# Reading a nanobody interface with a cupin, replacement by replacement

The target was a cupin from Actinomycetes, possibly one domain of a larger protein: MPIHSKSFEEPDERRSPEKTTVDVVKLPGASVARITFQPGWRWSECIRPVVGGESCQVRHVGTLISGEMEVVHDDGAKAHVTRGIAYVIEPGHDAWVVGDEPVVGLEFESQAAETYAKG

The starting binder was a nanobody (VHH) of 126 residues: DVQLVESGGGLVQAGGSLRVSCAASGRTSSLYAMGWFRQAPGKEREFVAAINLSTGNTYYADSVKGRFTISRDSAKNTVYLQMNSLKPEDTAVYYCAADNFLFLGVSIVEDEYDYWGQGTQVTVSS

A model of the two together, with the target as the first chain:
């Protein structure tokens, strides 16, 4: 079957660290996550307790549907990400929700991009 | 769906070395991380080490840093834990665990791991 689809309302995996919901749907050769971060969310406060380390080491490829987020890399580089912005965020960063609106975004598995290339 | 089988446990004297192995079978192409947890008698299961199967990045509990090394053989879907300079407090059942969820990073907490082995006993005599 050449078309595969799945609703984020029936995710294959869900994780809910503090102020966070990540819903993952798994498709042939790809994974897509819907991320939701509540106001007051910061990676170093909400995610670090689950994964450890001084900063996030995940490479993110995604886009925001709503909300606003600021990202700072270990070397001090900063970026603002808002609705409709596509991004790649390299390992070594912290991030936080800006304002009173939740951040909702879609992230495409950085490992899924490698999976597509392999097969 | 995914099966994990540990091996290599045993009795070793303090200061010695031991290597434990975990072979994964089944739907292993979906795995993003594999790691080791351990449980001593009367204690909660605790994180030991993990490896990101895509990047090769490794993660260690503070209590084992510098003494333990996690590695993998991707051709055999096997991860290893090389345990050097063993202490009596390292005595535990060592459990292999695997996770297919990496959007938040490789986890150091057991609740985030979906797949578990049966465990292998490591006993360090004083």
């Amino acid at each position: 079957m050449p078309i595969h689809s799945k609703s984020f309302e029936e995710p294959d995996e869900r994780r809910s660290p503090e102020k966070t919901t990540v819903d993952v749907v798994k498709l042939p050769g790809a994974s897509v996550a819907r991320i939701t971060f509540q106001p007051g969310w910061r990676w170093s406060e909400c995610i670090r307790p689950v994964v450890g380390g001084e900063s996030c080491q995940v490479r993110h490829v995604g886009t925001l549907i709503s909300g606003e987020m600021e990202v700072v890399h270990d070397d001090g580089a900063k970026a603002h990400v808002t609705r409709g912005i596509a991004y790649v965020i390299e390992p070594g960063h912290d991030a936080w929700v800006v304002g009173d609106e939740p951040v909702v975004g879609l992230e495409f598995e950085s490992q899924a991009a490698e999976t597509y290339a392999k097969g | 769906d995914v099966q994990l089988v540990e091996s290599g446990g045993g009795l070793v004297q303090a200061g010695g070395s031991l290597r434990v192995s975990c072979a994964a079978s089944g739907r292993t192409s979906s795995l993003y991380a594999m790691g080791w947890f351990r449980q001593a008698p009367g204690k909660e299961r605790e994180f030991v080490a993990a490896i990101n199967l895509s990047t090769g990045n490794t993660y260690y509990a503070d209590s084992v840093k510098g003494r333990f090394t996690i590695s993998r053989d991707s051709a055999k879907n096997t991860v290893y834990l090389q345990m050097n300079s063993l202490k009596p407090e390292d005595t535990a059942v060592y459990y292999c665990a695997a996770d297919n969820f990496l959007f938040l990073g490789v986890s150091i907490v057991e609740d985030e791991y979906d797949y578990w082995g049966q465990g292998t006993q490591v006993t360090v005599s004083s």

The site on the target combined a strand surface, including Glu13, Arg15, Val22, Val24, Ser31, Ala33 and Glu107 to Glu109, with a loop running from Pro49 to Gly53. Pro17 and the helical Ile47 also contributed. The nanobody approached mainly through its third complementarity-determining region, CDR3. Numbering runs sequentially along each chain and follows no antibody scheme.

All structures here were predicted, and every binding outcome was scored from them rather than measured. Each mutant was built from, and compared with, the best design so far.

## Serine 107 to aspartate, isoleucine 108 to proline

Changing serine 107 to aspartate and isoleucine 108 to proline in CDR3 made predicted binding far weaker. Both original residues had hydrogen-bonded to the target's Val50 backbone, and Ile108 also lay against Val51. The mutant could not be placed reliably. Proline lacks a backbone amide hydrogen and may have disrupted this pairing, although aspartate could share the blame.

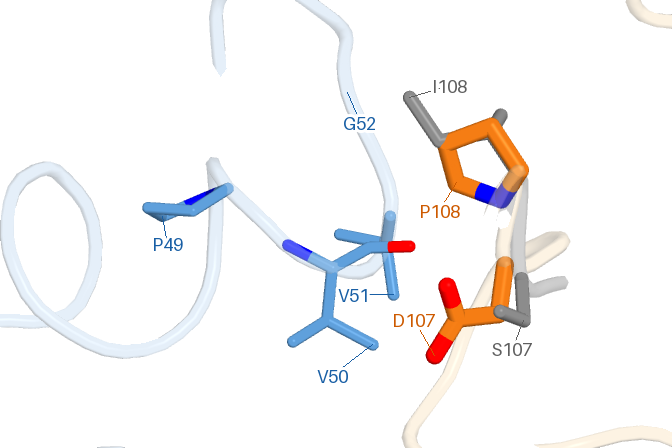
Aspartate 107 and proline 108 overlaid on the earlier pose near target Pro49 to Gly52, with old side chains gray, new ones orange and target residues blue. These views use one predicted model apiece and draw its polar contacts as dashes; some don't hold up in repeat predictions, and the text doesn't count them.

## Valine 109 to alanine

The valine 109 to alanine mutant was expected to be a much weaker binder. This CDR3 valine had rested against the target's Val50, and with alanine no dependable pose emerged. Removing two methyl groups probably cost a close hydrophobic fit.

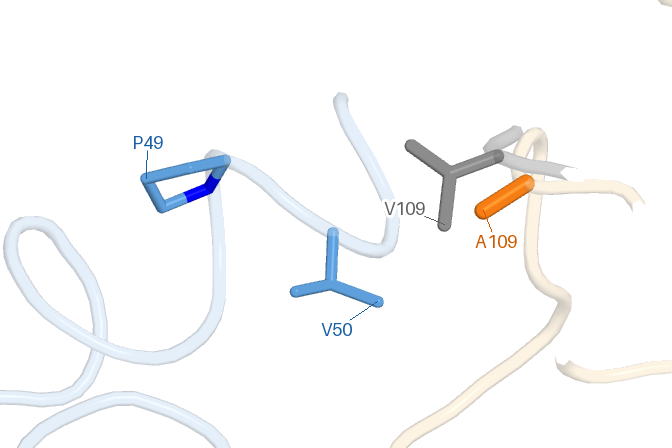
Valine 109 to alanine, with target Pro49 and Val50.

## Phenylalanine 101 to histidine

Predicted affinity fell sharply when phenylalanine 101 became histidine. The CDR3 phenyl ring had covered the target's Glu13, Arg15, Val22 and Val24, whereas the mutant's placement was uncertain. Histidine is smaller and more polar, so it plausibly suited the two valines poorly.

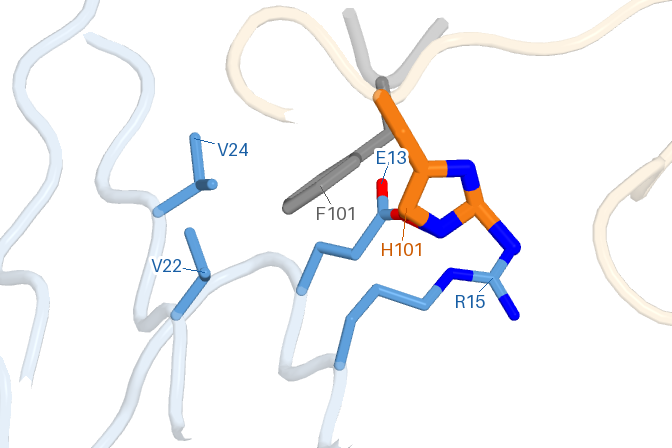
Phenylalanine 101 to histidine, with target Glu13, Arg15, Val22 and Val24.

## Phenylalanine 101 to aspartate, phenylalanine 103 to leucine

Replacing phenylalanine 101 with aspartate and phenylalanine 103 with leucine gave a mutant far inferior by the score. Phe103 had spanned the target's Val24, Ser31 to Ala33, Glu107 and Glu109, adjoining the patch under Phe101. With both rings gone, no trustworthy complex was modelled. Lost nonpolar surface or the added charge could be responsible.

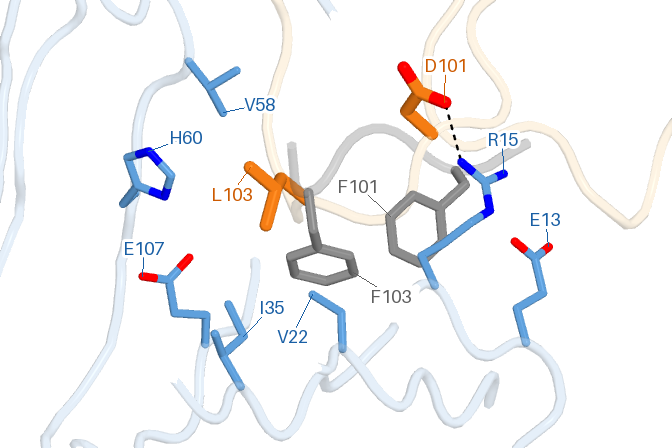
Aspartate 101 and leucine 103, with target residues including Glu13, Arg15, Val22 and Glu107.

## Phenylalanine 101 to arginine, valine 109 to tryptophan

With phenylalanine 101 changed to arginine and valine 109 to tryptophan, predicted binding was much weaker. The mutant had no reliable pose. Arginine may have been unwelcome by the target's valines and Arg15, and tryptophan may have crowded its Val50, but their effects could not be separated.

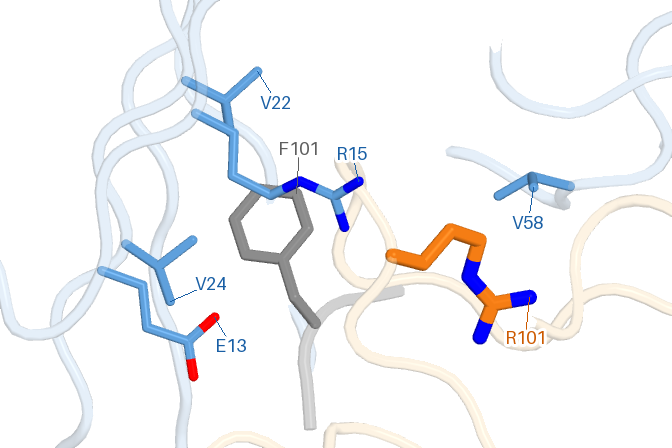
Arginine 101, with target Glu13, Arg15, Val22, Val24 and Val58.

## Asparagine 100 to aspartate, leucine 102 to isoleucine

Predicted affinity increased when asparagine 100 became aspartate and leucine 102 became isoleucine. In CDR3, Asn100 had made a backbone hydrogen bond to the target's Lys26. Asp100 formed a salt bridge with that lysine, although it also sat near the like-charged Glu13. Leu102 had only grazed the target's Val58 and Gln111, while Ile102 settled against Glu109. Either new interaction could have helped, and both replacements were carried forward.

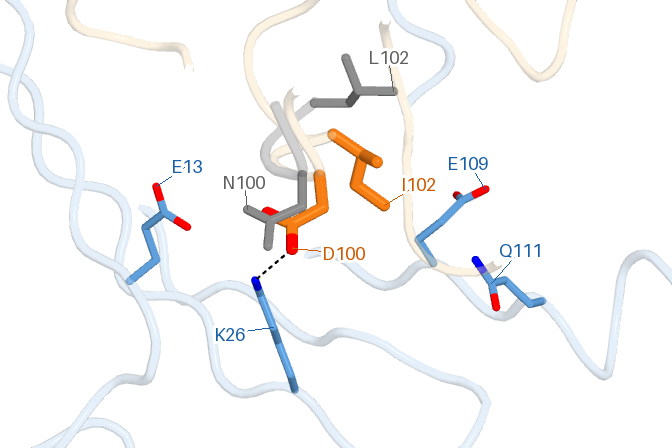
Aspartate 100 and isoleucine 102, with target Glu13, Lys26, Glu109 and Gln111.

## Valine 106 to leucine, isoleucine 108 to arginine

The mutant combining valine 106 to leucine with isoleucine 108 to arginine was far inferior by the score. Val106 had only brushed the target's Val51, whereas Ile108 leaned on it and paired with the Val50 backbone. No convincing pose remained. A charged arginine seems ill suited to these valines, though leucine might also have disturbed CDR3.

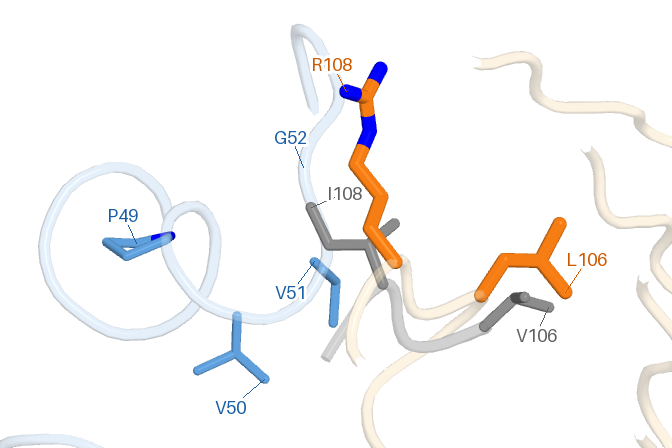
Leucine 106 and arginine 108, with target Pro49 to Gly52.

## Serine 107 to glutamine

Serine 107 to glutamine strengthened predicted binding. The serine's hydrogen bond to the target's Val50 disappeared, and glutamine only skimmed Arg15, Val50 and Val51. However, binder Val106 gained a backbone hydrogen bond with target Gly52, binder Tyr59 reached the same glycine, and binder Ile108 added contact with Val50. The benefit probably came indirectly, from a better seating of the target loop. Glutamine was kept.

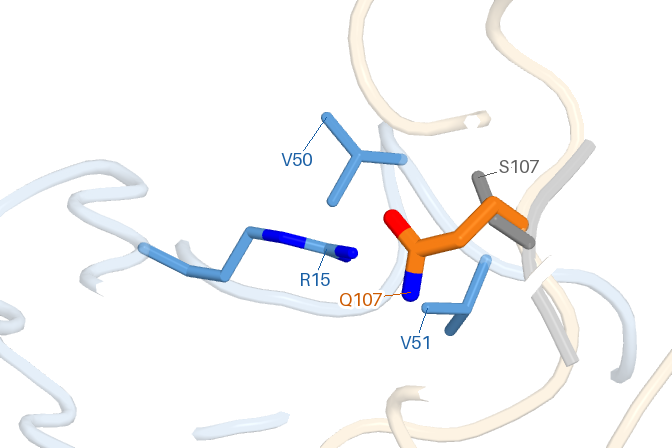
Serine 107 to glutamine, with target Arg15, Val50 and Val51.

## Leucine 104 to proline

Turning leucine 104 into proline greatly decreased predicted affinity. This CDR3 leucine had nestled against the target's Pro17, Val22 and Ile47, and the mutant could not be positioned with confidence. Proline has less reach and restricts the backbone, either of which could have spoiled the fit.

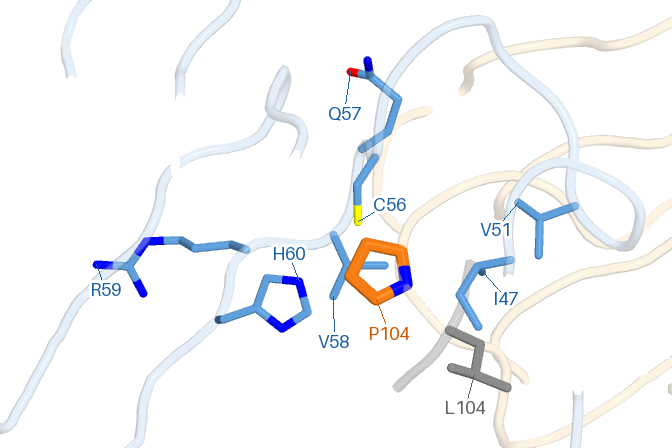
Leucine 104 to proline overlaid on the earlier pose, with target Ile47, Val51 and Cys56 to His60.

## Aspartate 100 to phenylalanine

The aspartate 100 to phenylalanine mutant was expected to bind far more weakly. Aspartate had sat between the target's Lys26 and Glu13, while phenylalanine yielded no dependable complex. Since asparagine had also been accommodated, the position seemed to prefer a small polar group to a bulky ring.

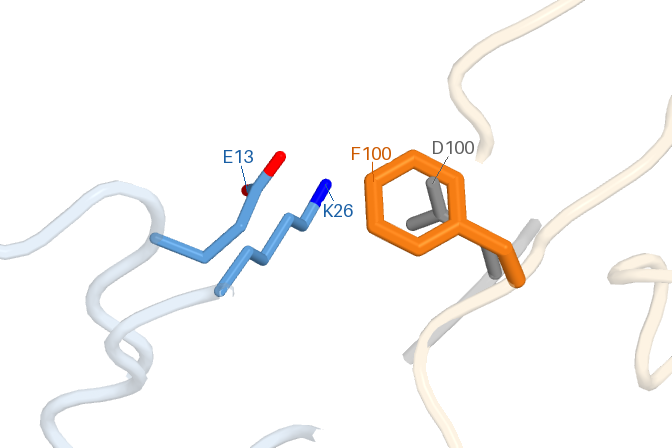
Aspartate 100 to phenylalanine, with target Glu13 and Lys26.

## Tyrosine 59 to isoleucine, aspartate 114 to threonine

Predicted binding was weaker after tyrosine 59 became isoleucine and aspartate 114 became threonine. In CDR2, Tyr59 had covered the target's Gly52 and Gly53, but isoleucine reached only Gly52. In CDR3, Asp114 had formed a salt bridge with the target's Arg15, despite nearby Glu13, whereas threonine made no lasting contact. The bond between binder Val106 and Gly52 also vanished. Any of these losses could have contributed.

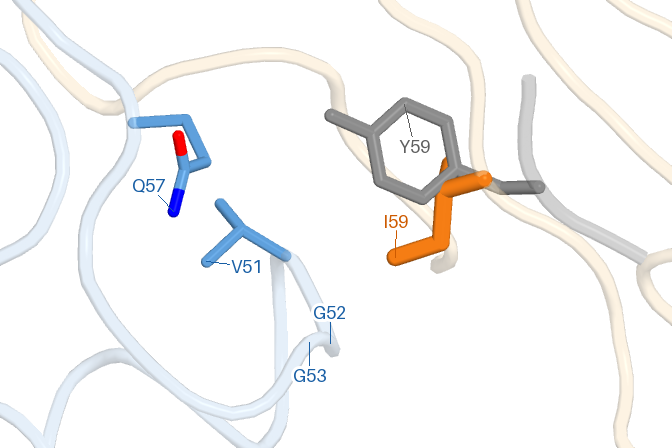
Tyrosine 59 to isoleucine, with target Val51, Gly52, Gly53 and Gln57.

## Tyrosine 59 to leucine, isoleucine 102 to methionine

Together, tyrosine 59 to leucine and isoleucine 102 to methionine decreased predicted affinity. Leucine kept contact with the target's Gly52 but lost Gly53. The pose shifted, and Met102 spread beyond the target's Glu109 onto Val24, Ser31, Ala33 and their neighbors, as binder Phe103 lost those three residues. Methionine apparently competed with the ring for one surface, although the loss of tyrosine may have mattered too.

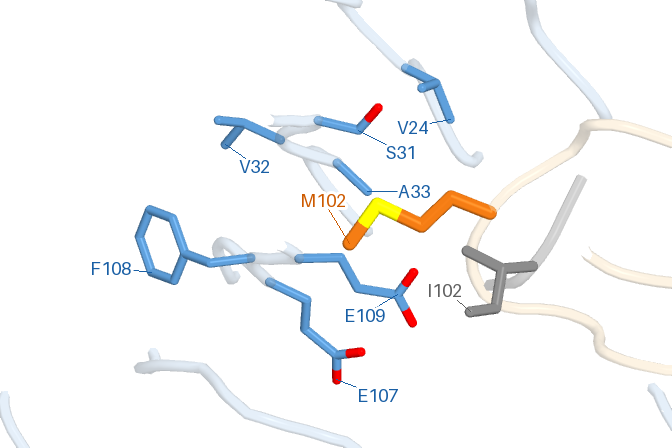
Isoleucine 102 to methionine, with target Val24, Ser31 to Ala33 and Glu107 to Glu109.

## Phenylalanine 103 to tryptophan, valine 106 to isoleucine

Changing phenylalanine 103 to tryptophan and valine 106 to isoleucine left predicted binding about the same. Tryptophan retained the phenylalanine's contacts and added the target's Val22, Val32 and Phe108. Isoleucine preserved the backbone hydrogen bond to the target's Gly52. Despite the broader coverage, the best design so far stayed unchanged.

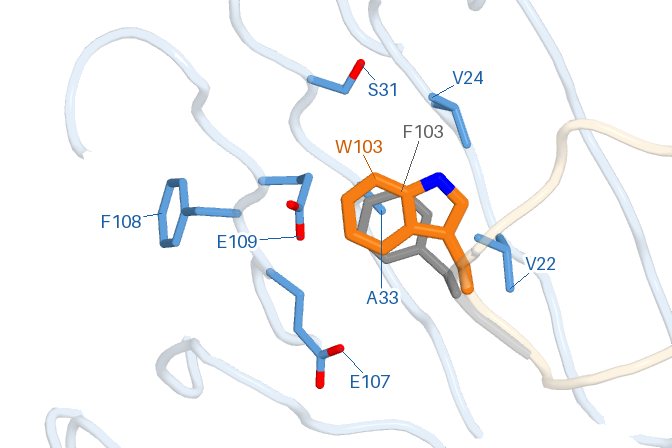
Phenylalanine 103 to tryptophan, with target Val22, Val24, Ser31, Ala33 and Glu107 to Glu109.

## Phenylalanine 103 to tryptophan alone

On its own, phenylalanine 103 to tryptophan was superior by the score and was carried forward. The larger ring again extended to the target's Val22, Val32 and Phe108, probably filling the strand surface more completely. Comparison with the previous mutant suggested that isoleucine 106 had offset this benefit, for reasons the contacts did not reveal. Binder Asp100 lost its salt bridge to target Lys26, so that pairing appeared dispensable.

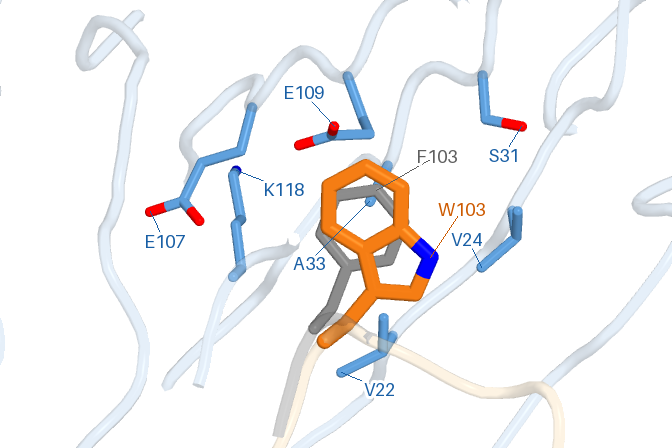
Tryptophan 103, with target Val22, Val24, Ser31, Ala33, Glu107, Glu109 and Lys118.

## Phenylalanine 101 to tyrosine

Phenylalanine 101 to tyrosine produced what was expected to be a much weaker binder. Tyrosine kept the ring's contacts with the target's Glu13, Arg15, Val22 and Val24, and added a hydrogen bond to the Val22 backbone. Binder Asp100 even regained its salt bridge. These contacts did not explain the decline. One possibility, consistent with histidine, is that this spot tolerates polar atoms poorly.

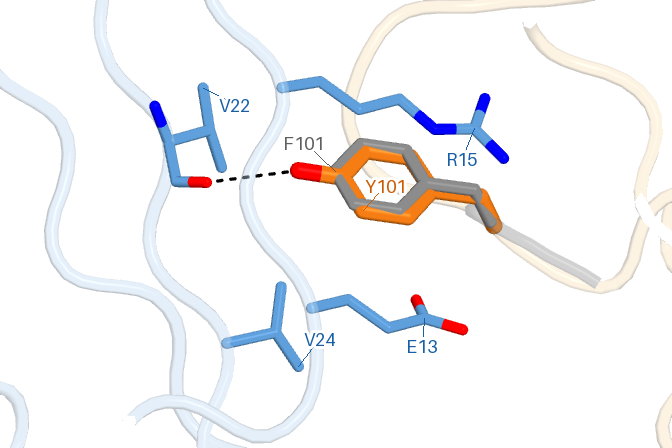
Phenylalanine 101 to tyrosine, with target Glu13, Arg15, Val22 and Val24.

## Tyrosine 32 to glutamate

Predicted affinity decreased greatly with tyrosine 32 changed to glutamate. This CDR1 tyrosine had made only a glancing contact with the target's Val58, and glutamate put a negative charge near the target's Glu109. Binder Tyr59 lost the target's Gly52 and Gly53, and binder Ile102 lost Glu109. Repulsion was one possible cause, and removal of the ring was another.

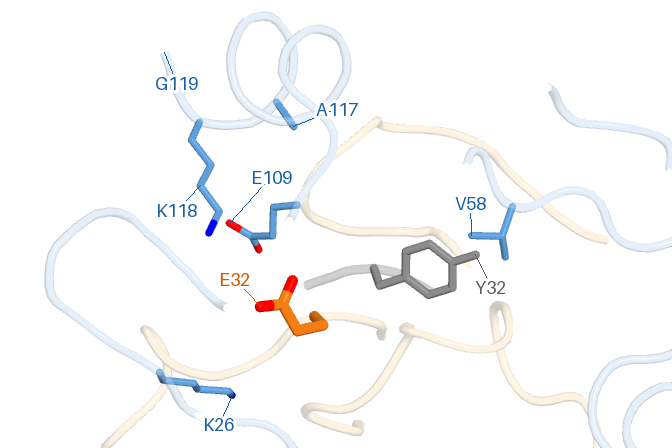
Tyrosine 32 to glutamate, with target residues including Lys26, Val58 and Glu109.

## Tyrosine 32 to arginine

The tyrosine 32 to arginine mutant was far inferior by the score. Arginine formed a salt bridge with the target's Glu109, yet binder Tyr59 and Ile102 lost the same contacts as with glutamate. Because opposite charges fared alike, the tyrosine probably mattered for supporting the binding loops, despite its slight contact with the target.

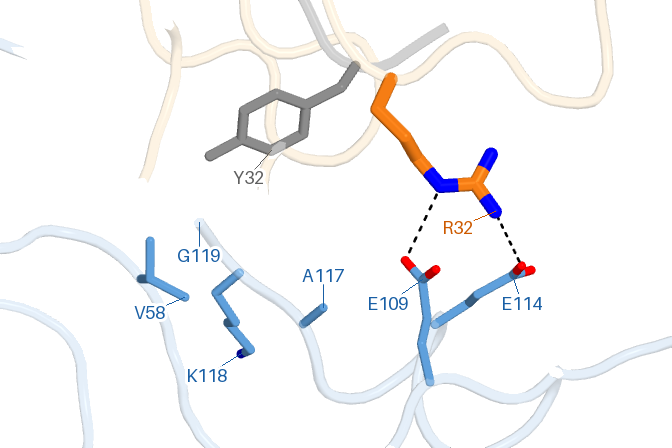
Tyrosine 32 to arginine, with target residues including Val58, Glu109 and Glu114.

## Glutamine 107 to valine, glutamate 112 to tyrosine

Replacing glutamine 107 with valine and glutamate 112 with tyrosine in CDR3 made predicted binding stronger. Valine, like glutamine, only skimmed the target's Arg15, Val50 and Val51. Tyr112 gave up the glutamate's salt bridge to Arg15, but kept the backbone hydrogen bond and close contact with that arginine while also reaching Val50. Binder Leu104 traded target Val22 for Arg15. An aromatic ring can suit both arginine and valine, although neither replacement was tested alone. Both were kept.

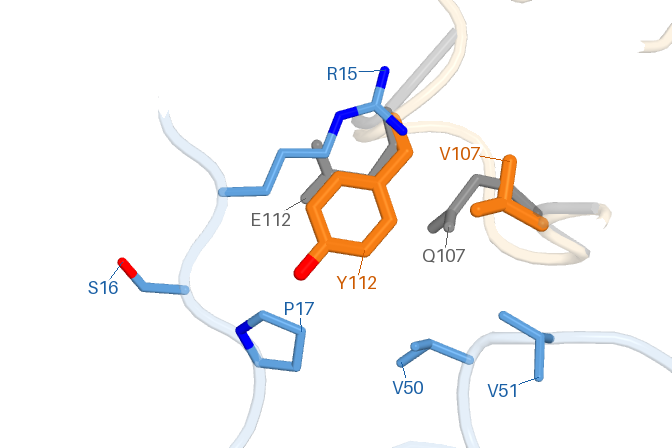
Valine 107 and tyrosine 112, with target Arg15, Ser16, Pro17, Val50 and Val51.

## The final design

That mutant was the best overall, with a confidently modelled interface and far stronger predicted binding than the starting nanobody. It carried Asp100, Ile102, Trp103, Val107 and Tyr112, all in CDR3.

Its sequence was: DVQLVESGGGLVQAGGSLRVSCAASGRTSSLYAMGWFRQAPGKEREFVAAINLSTGNTYYADSVKGRFTISRDSAKNTVYLQMNSLKPEDTAVYYCAADDFIWLGVVIVEDYYDYWGQGTQVTVSS

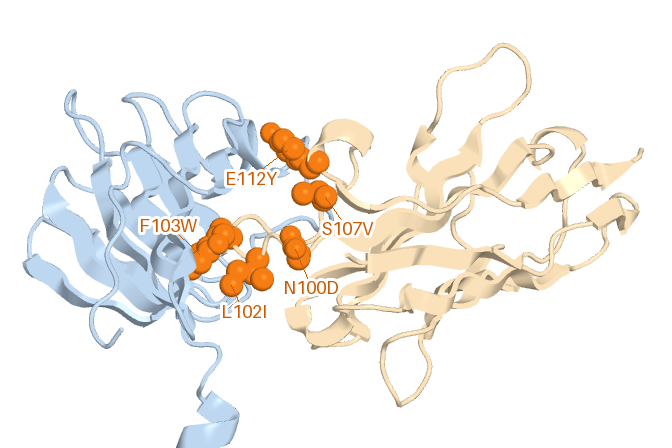
The whole final complex, with the target pale blue, the binder pale orange and side chains differing from the start as orange spheres.

## What this target wants from a binder

On the target's strands, the predictions favored nonpolar and aromatic coverage: binder Phe101 over Val22 and Val24, and the larger Trp103 reaching Ala33 and Glu107 to Glu109. Leu104 suited the area by target Pro17. The best design also had a small polar residue at binder position 100 and isoleucine at 102.

Along the target's Val50 to Gly53 loop, they favored backbone hydrogen bonds from binder Val106 and Ile108, hydrophobic contact from Ile108 and Val109, and Tyr59 over the glycines. Position 107 did not need serine's hydrogen bond. Around target Arg15, the favored arrangement combined salt bridges from binder Asp99 and Asp114 with the ring of Tyr112.

The predictions disfavored polar replacements at binder position 101, a bulky ring at 100, proline at 104, alanine at 109 and either charge in place of Tyr32. Replacements at 59, 108 and 114 also fared poorly, though only in combinations. An added hydrogen bond or salt bridge did not by itself ensure stronger predicted binding.